An antibody Fv against the Mycobacterium anti-anti-sigma regulatory factor

The target is the anti-anti-sigma regulatory factor (antagonist of anti-sigma factor) from Mycobacterium.

Target sequence: MAPALTLNTDRGADGTPRVVVAGEIDLSNTAELTRALIDARAGSRAPMTVDLSAVKYIDSAGINVLFDHAEEIDRLHVIVHPLLFRVLTISGLSKIAIVESADPPLDGHGPGS

Starting design, an antibody Fv, with the heavy and light chains each numbered sequentially from their first residue: VH: QVQLVQSGAEVKKPGSSVKVSCKASGGTYKLLIISWVRQAPGQGLEWMGGIILKFGTTNYAQKFQGRVTITADESTSTAYMELSSLRSEDTAVYYCARLEVQTDSLAMDVWGQGTTVTVSS VL: QSVLTQPPSVSEAPRQRVTISCSGSSSLSDDFHVNWYQQLPGKAPKLLIYYNNKRSSGVSDRFSGSKSGTSASLAISGLQSEDEADYYCAAGDFLDLSVVFGGGTQLTVL

Co-folded model of the target and the binder:
Amino acid sequence: MAPALTLNTDRGADGTPRVVVAGEIDLSNTAELTRALIDARAGSRAPMTVDLSAVKYIDSAGINVLFDHAEEIDRLHVIVHPLLFRVLTISGLSKIAIVESADPPLDGHGPGS
Amino acid sequence: QVQLVQSGAEVKKPGSSVKVSCKASGGTYKLLIISWVRQAPGQGLEWMGGIILKFGTTNYAQKFQGRVTITADESTSTAYMELSSLRSEDTAVYYCARLEVQTDSLAMDVWGQGTTVTVSS
Amino acid sequence: QSVLTQPPSVSEAPRQRVTISCSGSSSLSDDFHVNWYQQLPGKAPKLLIYYNNKRSSGVSDRFSGSKSGTSASLAISGLQSEDEADYYCAAGDFLDLSVVFGGGTQLTVL
């Protein structure tokens, strides 16, 4: 089976678009992600949020979708599951978007040190 | 289908420099990380350094720090590796490779054809 | 200093199974994940296995990888003459994108 990807669009209290993603992001489903981001943006460069807090896996195809949209948006805010923070940070996404780690999962094993 | 094509073979004298190019084609990725790896005759693979093309962010193996410079031209998807103060021990095949990054994985999944550099008097 | 140690050579008969070991030094980080590369004579290396045990696209299921602690293994079953090559383990560091290669193992199919 292809990886499940769930995409929902809502808005923050200030009316900014937010795309909420769950599942895994890879080459098999980046077209769906791209479509959701294009639709939420609606031709605007206005700020938006991509919430990846329920995503535990991303490959370079998925990261590239975020890079593409960061160039088309004045301020892209990406909320990431702690498991993604390292790969998105090393990719350099934080140089062109705001990347914030979400709270750890409730079963709460802290980051190793 | 990303392909990496490198510049042609070079013959150099000791004390000079060499600059090898690596052009990526066949893809539209904005995230492109190129690593440089060399292989002396009959020897193993040795990582030299790498670059994130979009930002010019570099890191170098300690052995080459001060002699290697890695640069990029994002607009042509081309990375360059320059090695200075050449010695006979620098005779090797020089490879570029794309470093694929994904959650919990760093791997060189696409390699250039290699560039032979011969350092002789 | 990160060091990956491989036997310099291994050999085995056609259709048999061979393993190639890769041992890390005690200074390796817990975030180290092992990749395996095949280098056919006169050719550039090719990625076989990444993240310890995952096969790269198009790689036969005759190739498998495993890791336990600071040791990793590449196994090749059903050996064919086309498997004669040099094999390298490697590990990348997510903190700085650096890569360390093992010394390489020459496989001969007798």
């Amino acid at each position: 089976m292809a990886p499940a990807l769930t995409l929902n669009t809502d808005r923050g209290a200030d009316g900014t678009p937010r795309v909420v993603v769950a599942g895994e992001i890879d080459l098999s489903n980046t077209a769906e992600l791209t479509r959701a981001l294009i639709d939420a943006r609606a031709g605007s460069r206005a700020p938006m949020t991509v919430d990846l807090s329920a995503v535990k896996y991303i490959d370079s195809a998925g990261i590239n979708v975020l890079f593409d949209h960061a160039e088309e948006i004045d301020r892209l805010h990406v909320i990431v599951h702690p498991l993604l923070f390292r790969v998105l940070t090393i990719s350099g996404l934080s140089k062109i978007a705001i990347v914030e780690s979400a709270d750890p999962p409730l079963d709460g094993h802290g980051p190793g040190s | 289908q990303v392909q990496l094509v490198q510049s042609g073979a070079e013959v150099k004298k000791p004390g000079s420099s060499v600059k090898v190019s690596c052009k990526a084609s066949g893809g539209t990725y904005k995230l492109l990380i190129i690593s440089w790896v060399r292989q002396a005759p009959g020897q193993g693979l040795e990582w030299m350094g790498g670059i994130i093309l979009k930002f010019g962010t570099t890191n170098y193996a300690q052995k080459f720090q001060g002699r290697v410079t890695i640069t990029a031209d994002e607009s042509t998807s081309t990375a360059y590796m320059e090695l200075s103060s050449l010695r006979s021990e620098d005779t090797a095949v020089y490879y570029c490779a794309r470093l694929e990054v994904q959650t919990d994985s760093l791997a060189m999944d696409v390699w250039g054809q290699g560039t032979t550099v011969t350092v002789s008097s | 200093q990160s060091v990956l140690t491989q036997p310099p050579s291994v050999s085995e008969a056609p259709r048999q199974r061979v393993t190639i070991s890769c041992s890390g030094s005690s200074s390796l980080s817990d975030d180290f994940h092992v990749n395996w590369y095949q280098q056919l004579p006169g050719k550039a290396p090719k990625l076989l296995i990444y993240y310890n045990n995952k096969r790269s696209s198009g790689v036969s299921d005759r190739f498998s990888g495993s890791k336990s602690g600071t040791s990793a293994s590449l196994a090749i079953s059903g050996l064919q003459s086309e498997d004669e090559a040099d094999y390298y383990c490697a590990a990348g560091d997510f903190l700085d994108l650096s890569v360390v290669f093992g010394g390489g193992t020459q496989l001969t199919v007798l």

The structures and binding outcomes described here were all computed, and none has been measured.

1. The first design carried two heavy-chain mutations, Tyr29Leu in CDR-H1 and Phe55Arg in CDR-H2. The calculation strongly disfavored the pair, and the starting design remained the best. Tyr29 had packed against target Ser60, Ala61 and Asn64, and Phe55 against target Phe67, Gly92, Lys95 and Ile96. The variant could not be placed confidently on the target, so its new contacts are unknown. Both mutations removed an aromatic ring, which may be why the modelled complex suffered.

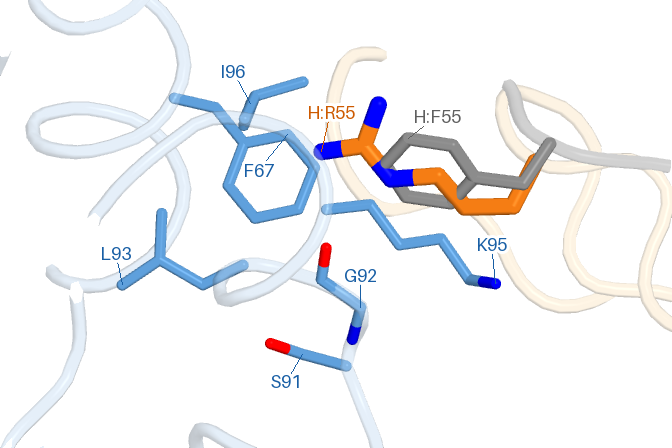
Heavy Phe55Arg laid onto the earlier design's pose, with the old side chain in gray, the new one in orange and target residues including Phe67, Gly92, Lys95 and Ile96 in blue. These views use one predicted model apiece and draw its polar contacts as dashes; a bond that most other predictions lack is treated as absent in the text.

2. Next came heavy Thr103Leu in CDR-H3 with light Leu95Thr in CDR-L3. This design ranked far lower, and nothing was carried forward. Heavy Thr103 had packed on target Tyr57 and Leu84 and had hydrogen-bonded to target Ile58 through both its backbone and its side chain. Leu103 kept only the packing on Tyr57. Light residue 95 sat at the margin of target Ile90 before and after. Losing the backbone hydrogen bond to Ile58 was probably costly, though the two mutations were not separated.

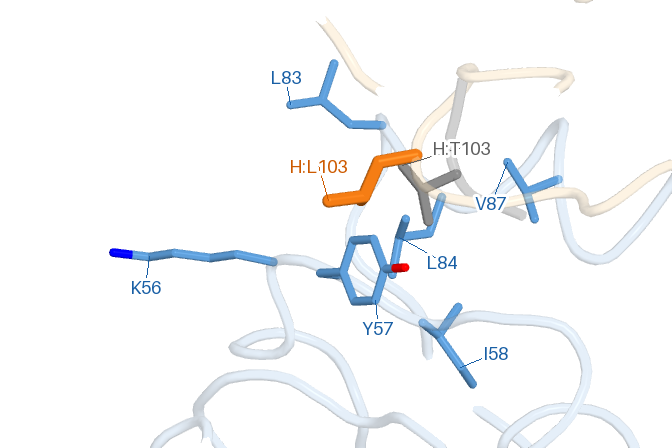
Heavy Thr103Leu beside target Tyr57, Ile58 and Leu84.

3. Two heavy-chain mutations followed: Lys54Arg in CDR-H2 and Thr103Gly in CDR-H3. Together they were predicted to strengthen binding, and both were carried forward in a new best design. Arg54 kept the packing on target Phe67 and the salt bridge with target Glu71. Gly103 gave up its side-chain contacts but kept the backbone hydrogen bond with target Ile58. Nearby, heavy Val101 gained a backbone hydrogen bond to target Ser60 and packing on Ser60 and Ile63, while heavy Phe55 lost Ile96 and heavy Gln102 lost its contacts with Tyr57 and Asp59. The small glycine may have let the loop settle closer at Val101, but the credit cannot be divided.

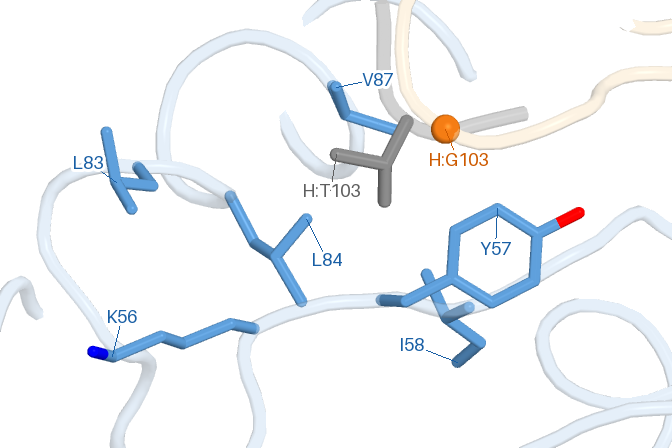
Heavy Thr103Gly beside target Tyr57, Ile58 and Leu84.

4. The next design paired heavy Gly103Asn with light Phe94Thr, in CDR-H3 and CDR-L3. It ranked lower than the best design so far, which stayed as it was. Asn103 actually added contacts: side-chain hydrogen bonds to the backbone of target Lys56 and Ile58, and packing on Tyr57 and Leu84. Light Phe94, however, had packed on target Val87, Ile90 and Ser91, and Thr94 kept only Val87. The smaller, non-aromatic side chain probably covered too little of this patch, although the pair leaves that unproven.

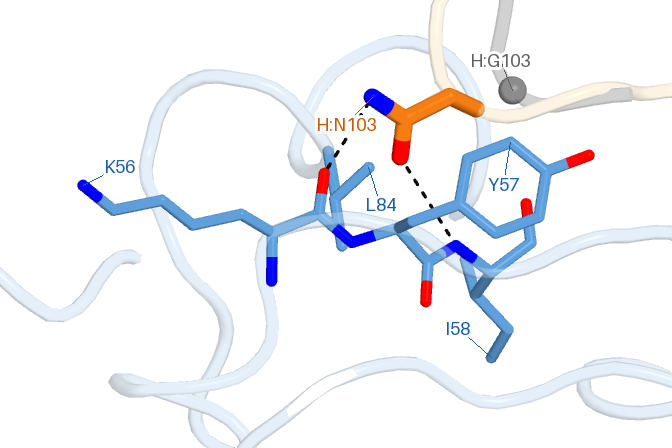
Heavy Gly103Asn beside target Lys56, Tyr57, Ile58 and Leu84.

5. Heavy Ile52Leu in CDR-H2 was then combined with light Leu95Ala in CDR-L3. The calculation disfavored this design, and neither mutation was kept. Heavy Ile52 had only grazed target Ile90 and Ser91, whereas Leu52 packed on Ser91. Light Leu95 had by now settled against target Arg86 and Val87, and Ala95 made only marginal contact with Arg86 and Ile90. Alanine's smaller size is a likely reason for the lower rank.

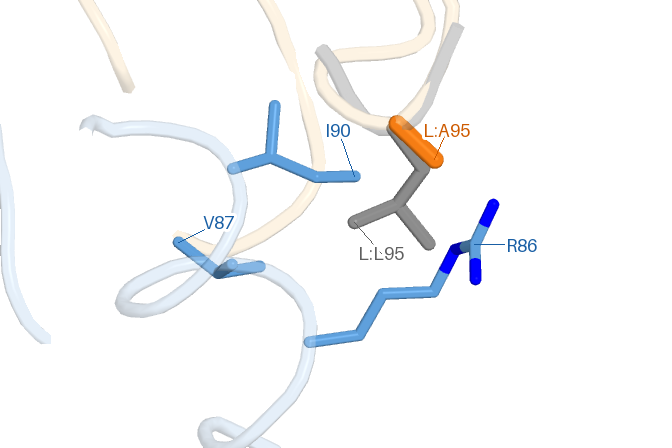
Light Leu95Ala beside target Arg86, Val87 and Ile90.

6. Two heavy-chain residues became phenylalanine in this design, through Leu31Phe in CDR-H1 and Ile52Phe in CDR-H2. The result was predicted to weaken binding, so the best design so far held its place. Yet contacts increased. Leu31 had packed on target Ile63 and Ser91; Phe31 also reached Ser60, Asn64 and Phe67 and kept the backbone hydrogen bond to Asn64. Phe52 packed on Ile90 and Ser91. The contacts do not explain the lower rank.

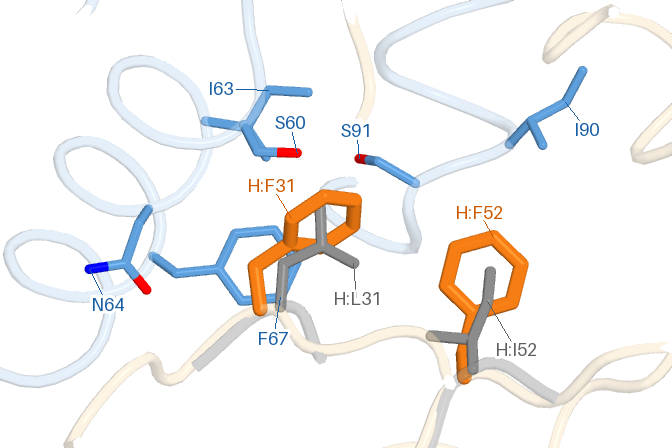
Heavy Leu31Phe and Ile52Phe beside target Ser60, Ile63, Asn64, Phe67, Ile90 and Ser91.

7. Heavy Glu100Tyr in CDR-H3 was tried with light Leu95Trp in CDR-L3. This design ranked about level with the best so far, and the mutations were not carried forward. In the best design, Glu100 lay close to target Asp59, which has the same negative charge. Tyr100 hydrogen-bonded to Asp59 and to the backbone of target Ala61, and packed on Asp59 and Ser60. Light Trp95 kept target Arg86 but lost Val87, and light Phe94 lost Ser91. Gains on the heavy chain may have been offset by losses on the light chain.

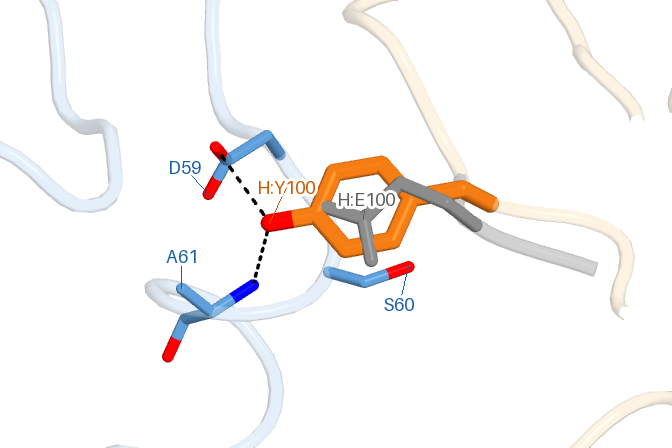
Heavy Glu100Tyr beside target Asp59, Ser60 and Ala61.

8. The next two mutations were neighbors in CDR-H3, heavy Val101His and Gln102Leu. The pair was predicted to destabilize the complex badly, and the best design so far was retained. Val101 had made backbone hydrogen bonds with target Ser60 and packed on Ser60 and Ile63, while Gln102 had only marginal contact with Tyr57, Ile58 and Asp59. No reliable placement was obtained for the variant, so no new contacts can be compared. Histidine is more polar than valine, which may suit the surface beside Ile63 poorly.

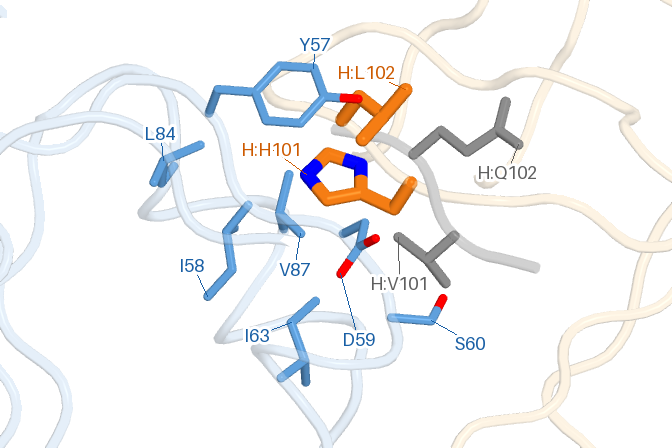
Heavy Val101His and Gln102Leu beside target Tyr57, Ile58, Asp59, Ser60 and Ile63.

9. Heavy Phe55Pro in CDR-H2 was joined by heavy Asp104Glu in CDR-H3. This design ranked far lower and was set aside. Phe55 had packed on target Phe67, Gly92 and Lys95; Pro55 kept only Lys95. Glu104 packed on target Leu83, where Asp104 had come only marginally near Val87. The whole pose shifted, and heavy Lys30 lost its salt bridge with target Glu71 as well as its packing on Phe67 and Glu71. Proline has no aromatic ring to cover Phe67, a plausible source of the trouble.

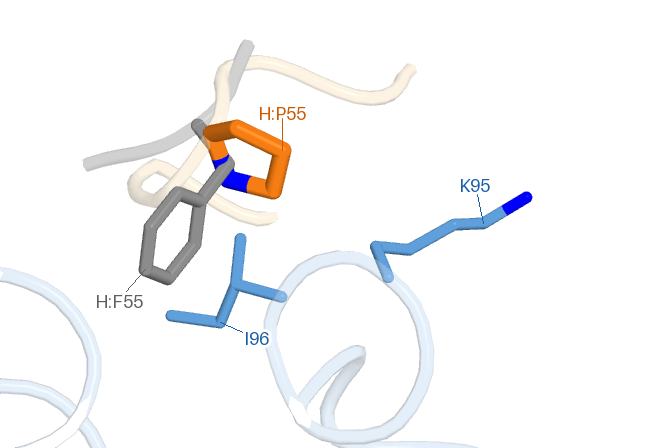
Heavy Phe55Pro beside target Lys95 and Ile96, with the old binder laid onto the new pose.

10. Heavy Leu31Ile in CDR-H1 and light Leu95Phe in CDR-L3 came next. The calculation disfavored them heavily, leaving the best design so far in place. Ile31 still packed on target Ile63 and Ser91 but lost the backbone hydrogen bond to Asn64. Light Phe95 kept target Arg86 and lost Val87. Meanwhile, heavy Tyr29 gained packing on Ser60 and Ala61. These modest changes do not account for so large a drop.

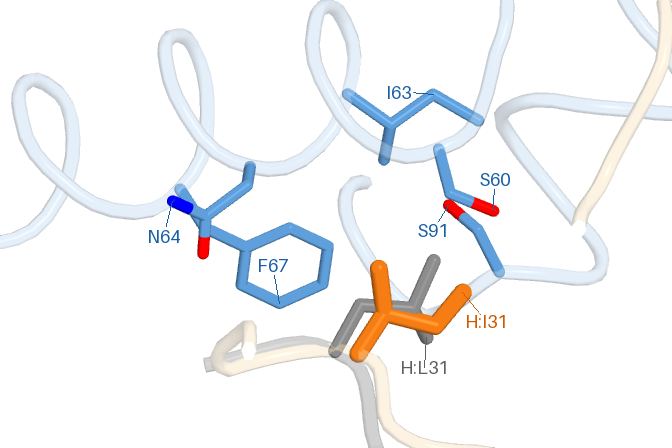
Heavy Leu31Ile beside target Ser60, Ile63, Asn64, Phe67 and Ser91.

11. This design combined heavy Glu100Gln in CDR-H3 with light Asp96Arg in CDR-L3. It ranked higher, and both mutations were carried forward in a new best design. Glu100 had placed its negative charge near target Asp59; neutral Gln100 hydrogen-bonded to target Ser60 instead. Heavy Tyr29 gained packing on Ser60 and Ala61, while heavy Leu31 lost its backbone hydrogen bond to Asn64. Light residue 96 had no steady target contact before or after. Relief of the like-charge clash is a reasonable explanation, but the contribution of Arg96 remains unknown.

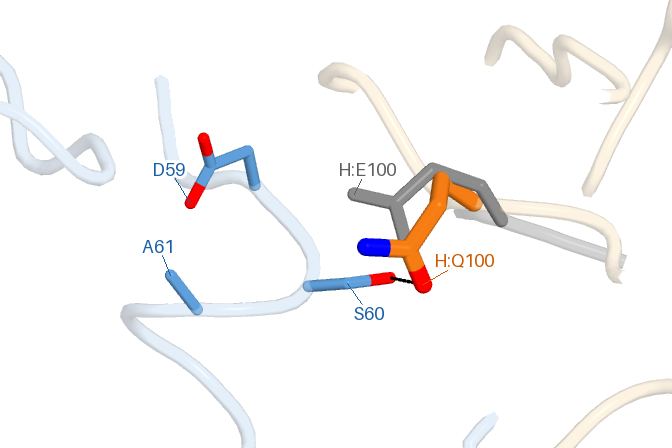
Heavy Glu100Gln beside target Asp59, Ser60 and Ala61.

12. Heavy Lys30Leu in CDR-H1 was tested alongside heavy Gln100Ala in CDR-H3. Binding was predicted to weaken, and neither mutation was adopted. Lys30 had formed salt bridges with target Asp68 and Glu71; Leu30 kept the backbone hydrogen bond to Asn64 and packed on Phe67 and Asp68, but could not carry the charge. Ala100 lost the hydrogen bond to target Ser60 and hardly reached it. The loss of these polar interactions probably contributed, in shares that cannot be assigned.

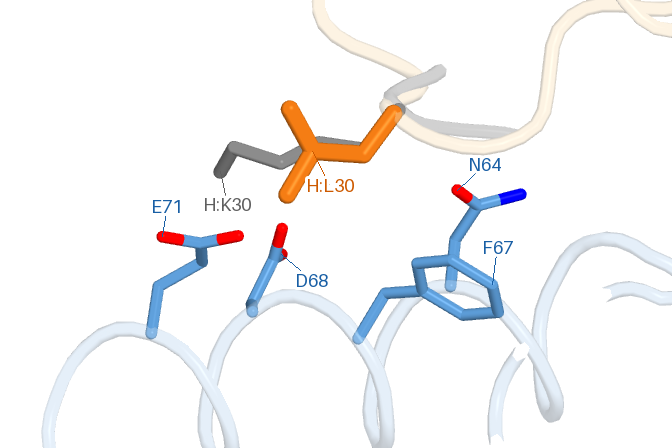
Heavy Lys30Leu beside target Asn64, Phe67, Asp68 and Glu71.

13. Heavy Leu31Phe returned, this time with heavy Gly103Ser in CDR-H3. The calculation put this design roughly on a par with the best so far, which was left unchanged. Phe31 packed on target Ser60, Ile63, Phe67 and Ser91 and regained the backbone hydrogen bond to Asn64. Ser103 kept the backbone hydrogen bond with target Ile58. In exchange, heavy Tyr29 lost its packing on Ser60 and Ala61, and heavy Val101 lost Ser60. Phenylalanine's extra reach may simply have displaced contacts made by its neighbors.

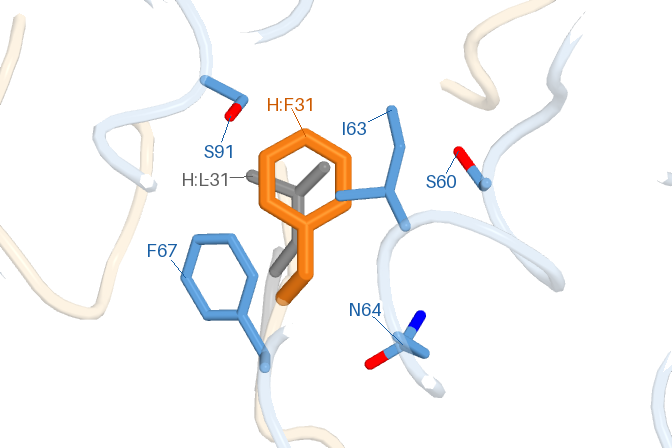
Heavy Leu31Phe beside target Ser60, Ile63, Asn64, Phe67 and Ser91.

14. Heavy Val101Asn in CDR-H3 was paired with light Phe94Val in CDR-L3. The design fell far below the best so far, which stayed in place. Asn101 kept every contact Val101 had made, including the backbone hydrogen bonds with target Ser60 and the packing on Ile63. Light Val94 kept target Val87 but lost Ile90 and Ser91. A polar side chain against Ile63 may have been unfavorable, but the pair does not show which mutation did more harm.

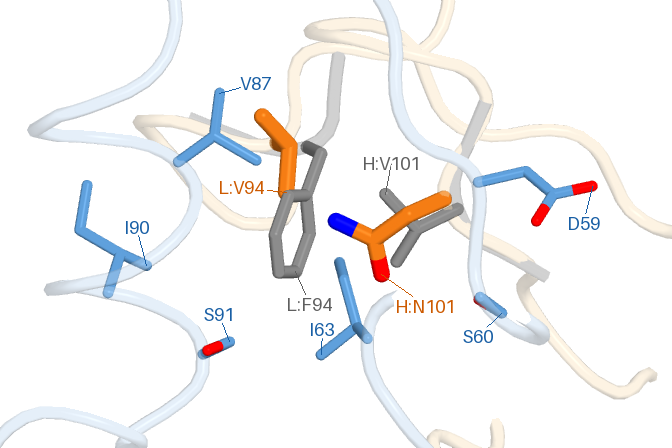
Heavy Val101Asn and light Phe94Val beside target Ser60, Ile63, Val87, Ile90 and Ser91.

15. Two light-chain mutations, Tyr51His in CDR-L2 and Phe94Asn in CDR-L3, made up this design. It was predicted to bind less strongly, and neither mutation was carried forward. His51 still packed on target Tyr57, as Tyr51 had. Asn94 kept only Val87 of the three target residues that Phe94 had covered, and light Leu95 also lost Val87. Asparagine is smaller and more polar than phenylalanine, which probably suits this largely hydrophobic patch less well.

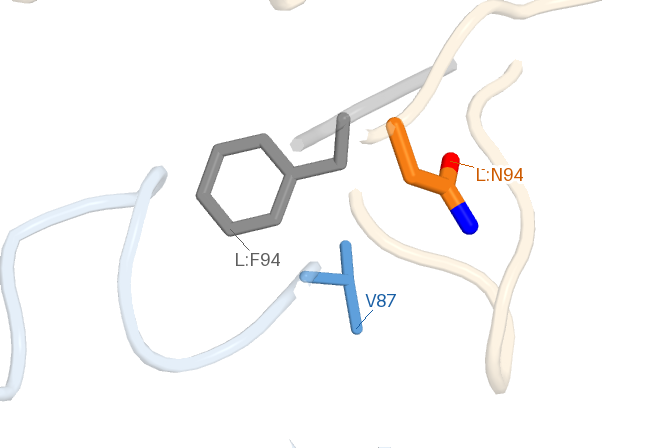
Light Phe94Asn beside target Val87, with the old binder laid onto the new pose.

The best design overall was the one reached with heavy Glu100Gln and light Asp96Arg, added to heavy Lys54Arg and Thr103Gly. The calculation ranked it far above the starting design.

Final design: VH: QVQLVQSGAEVKKPGSSVKVSCKASGGTYKLLIISWVRQAPGQGLEWMGGIILRFGTTNYAQKFQGRVTITADESTSTAYMELSSLRSEDTAVYYCARLQVQGDSLAMDVWGQGTTVTVSS VL: QSVLTQPPSVSEAPRQRVTISCSGSSSLSDDFHVNWYQQLPGKAPKLLIYYNNKRSSGVSDRFSGSKSGTSASLAISGLQSEDEADYYCAAGDFLRLSVVFGGGTQLTVL

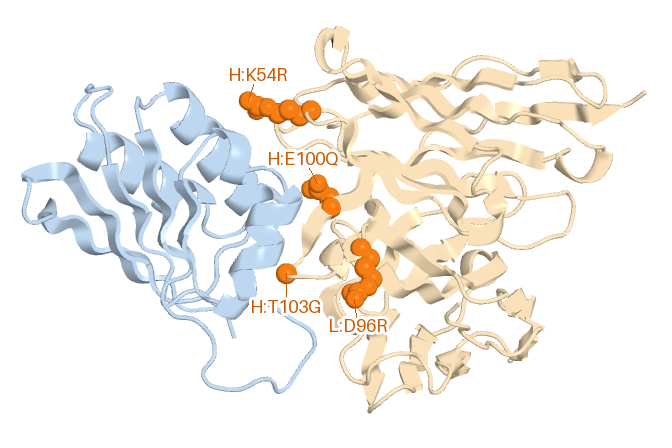
The whole final complex, with the target in pale blue, the binder in pale orange and the side chains that differ from the start as orange spheres.

What this target wants from a binder, as far as the predictions go, is a mixture of hydrophobic cover, positive charge and backbone pairing. At heavy 55 they favor phenylalanine over target Phe67, Gly92 and Lys95; arginine and proline both appeared in designs that ranked far lower. At light 94 they favor phenylalanine over Val87, Ile90 and Ser91, since threonine, valine and asparagine each covered less and each came in a lower-ranked pair. Heavy 101 appears to need a hydrophobic residue such as valine beside Ile63, and polar replacements are best avoided.

Positive charge is favored at heavy 30 and 54, facing Asp68 and Glu71. A negative charge at heavy 100, near Asp59, is better replaced by a neutral side chain that can hydrogen-bond, such as glutamine. Heavy 103 favors a small residue that preserves the backbone hydrogen bond with Ile58: glycine was kept, serine ranked level in its pair, and leucine lost the bond.

Leucine remains the safest choice at heavy 31 and light 95, although contacts explain those results less well. Because every design changed two residues at once, these lessons are inferences about positions, not isolated effects.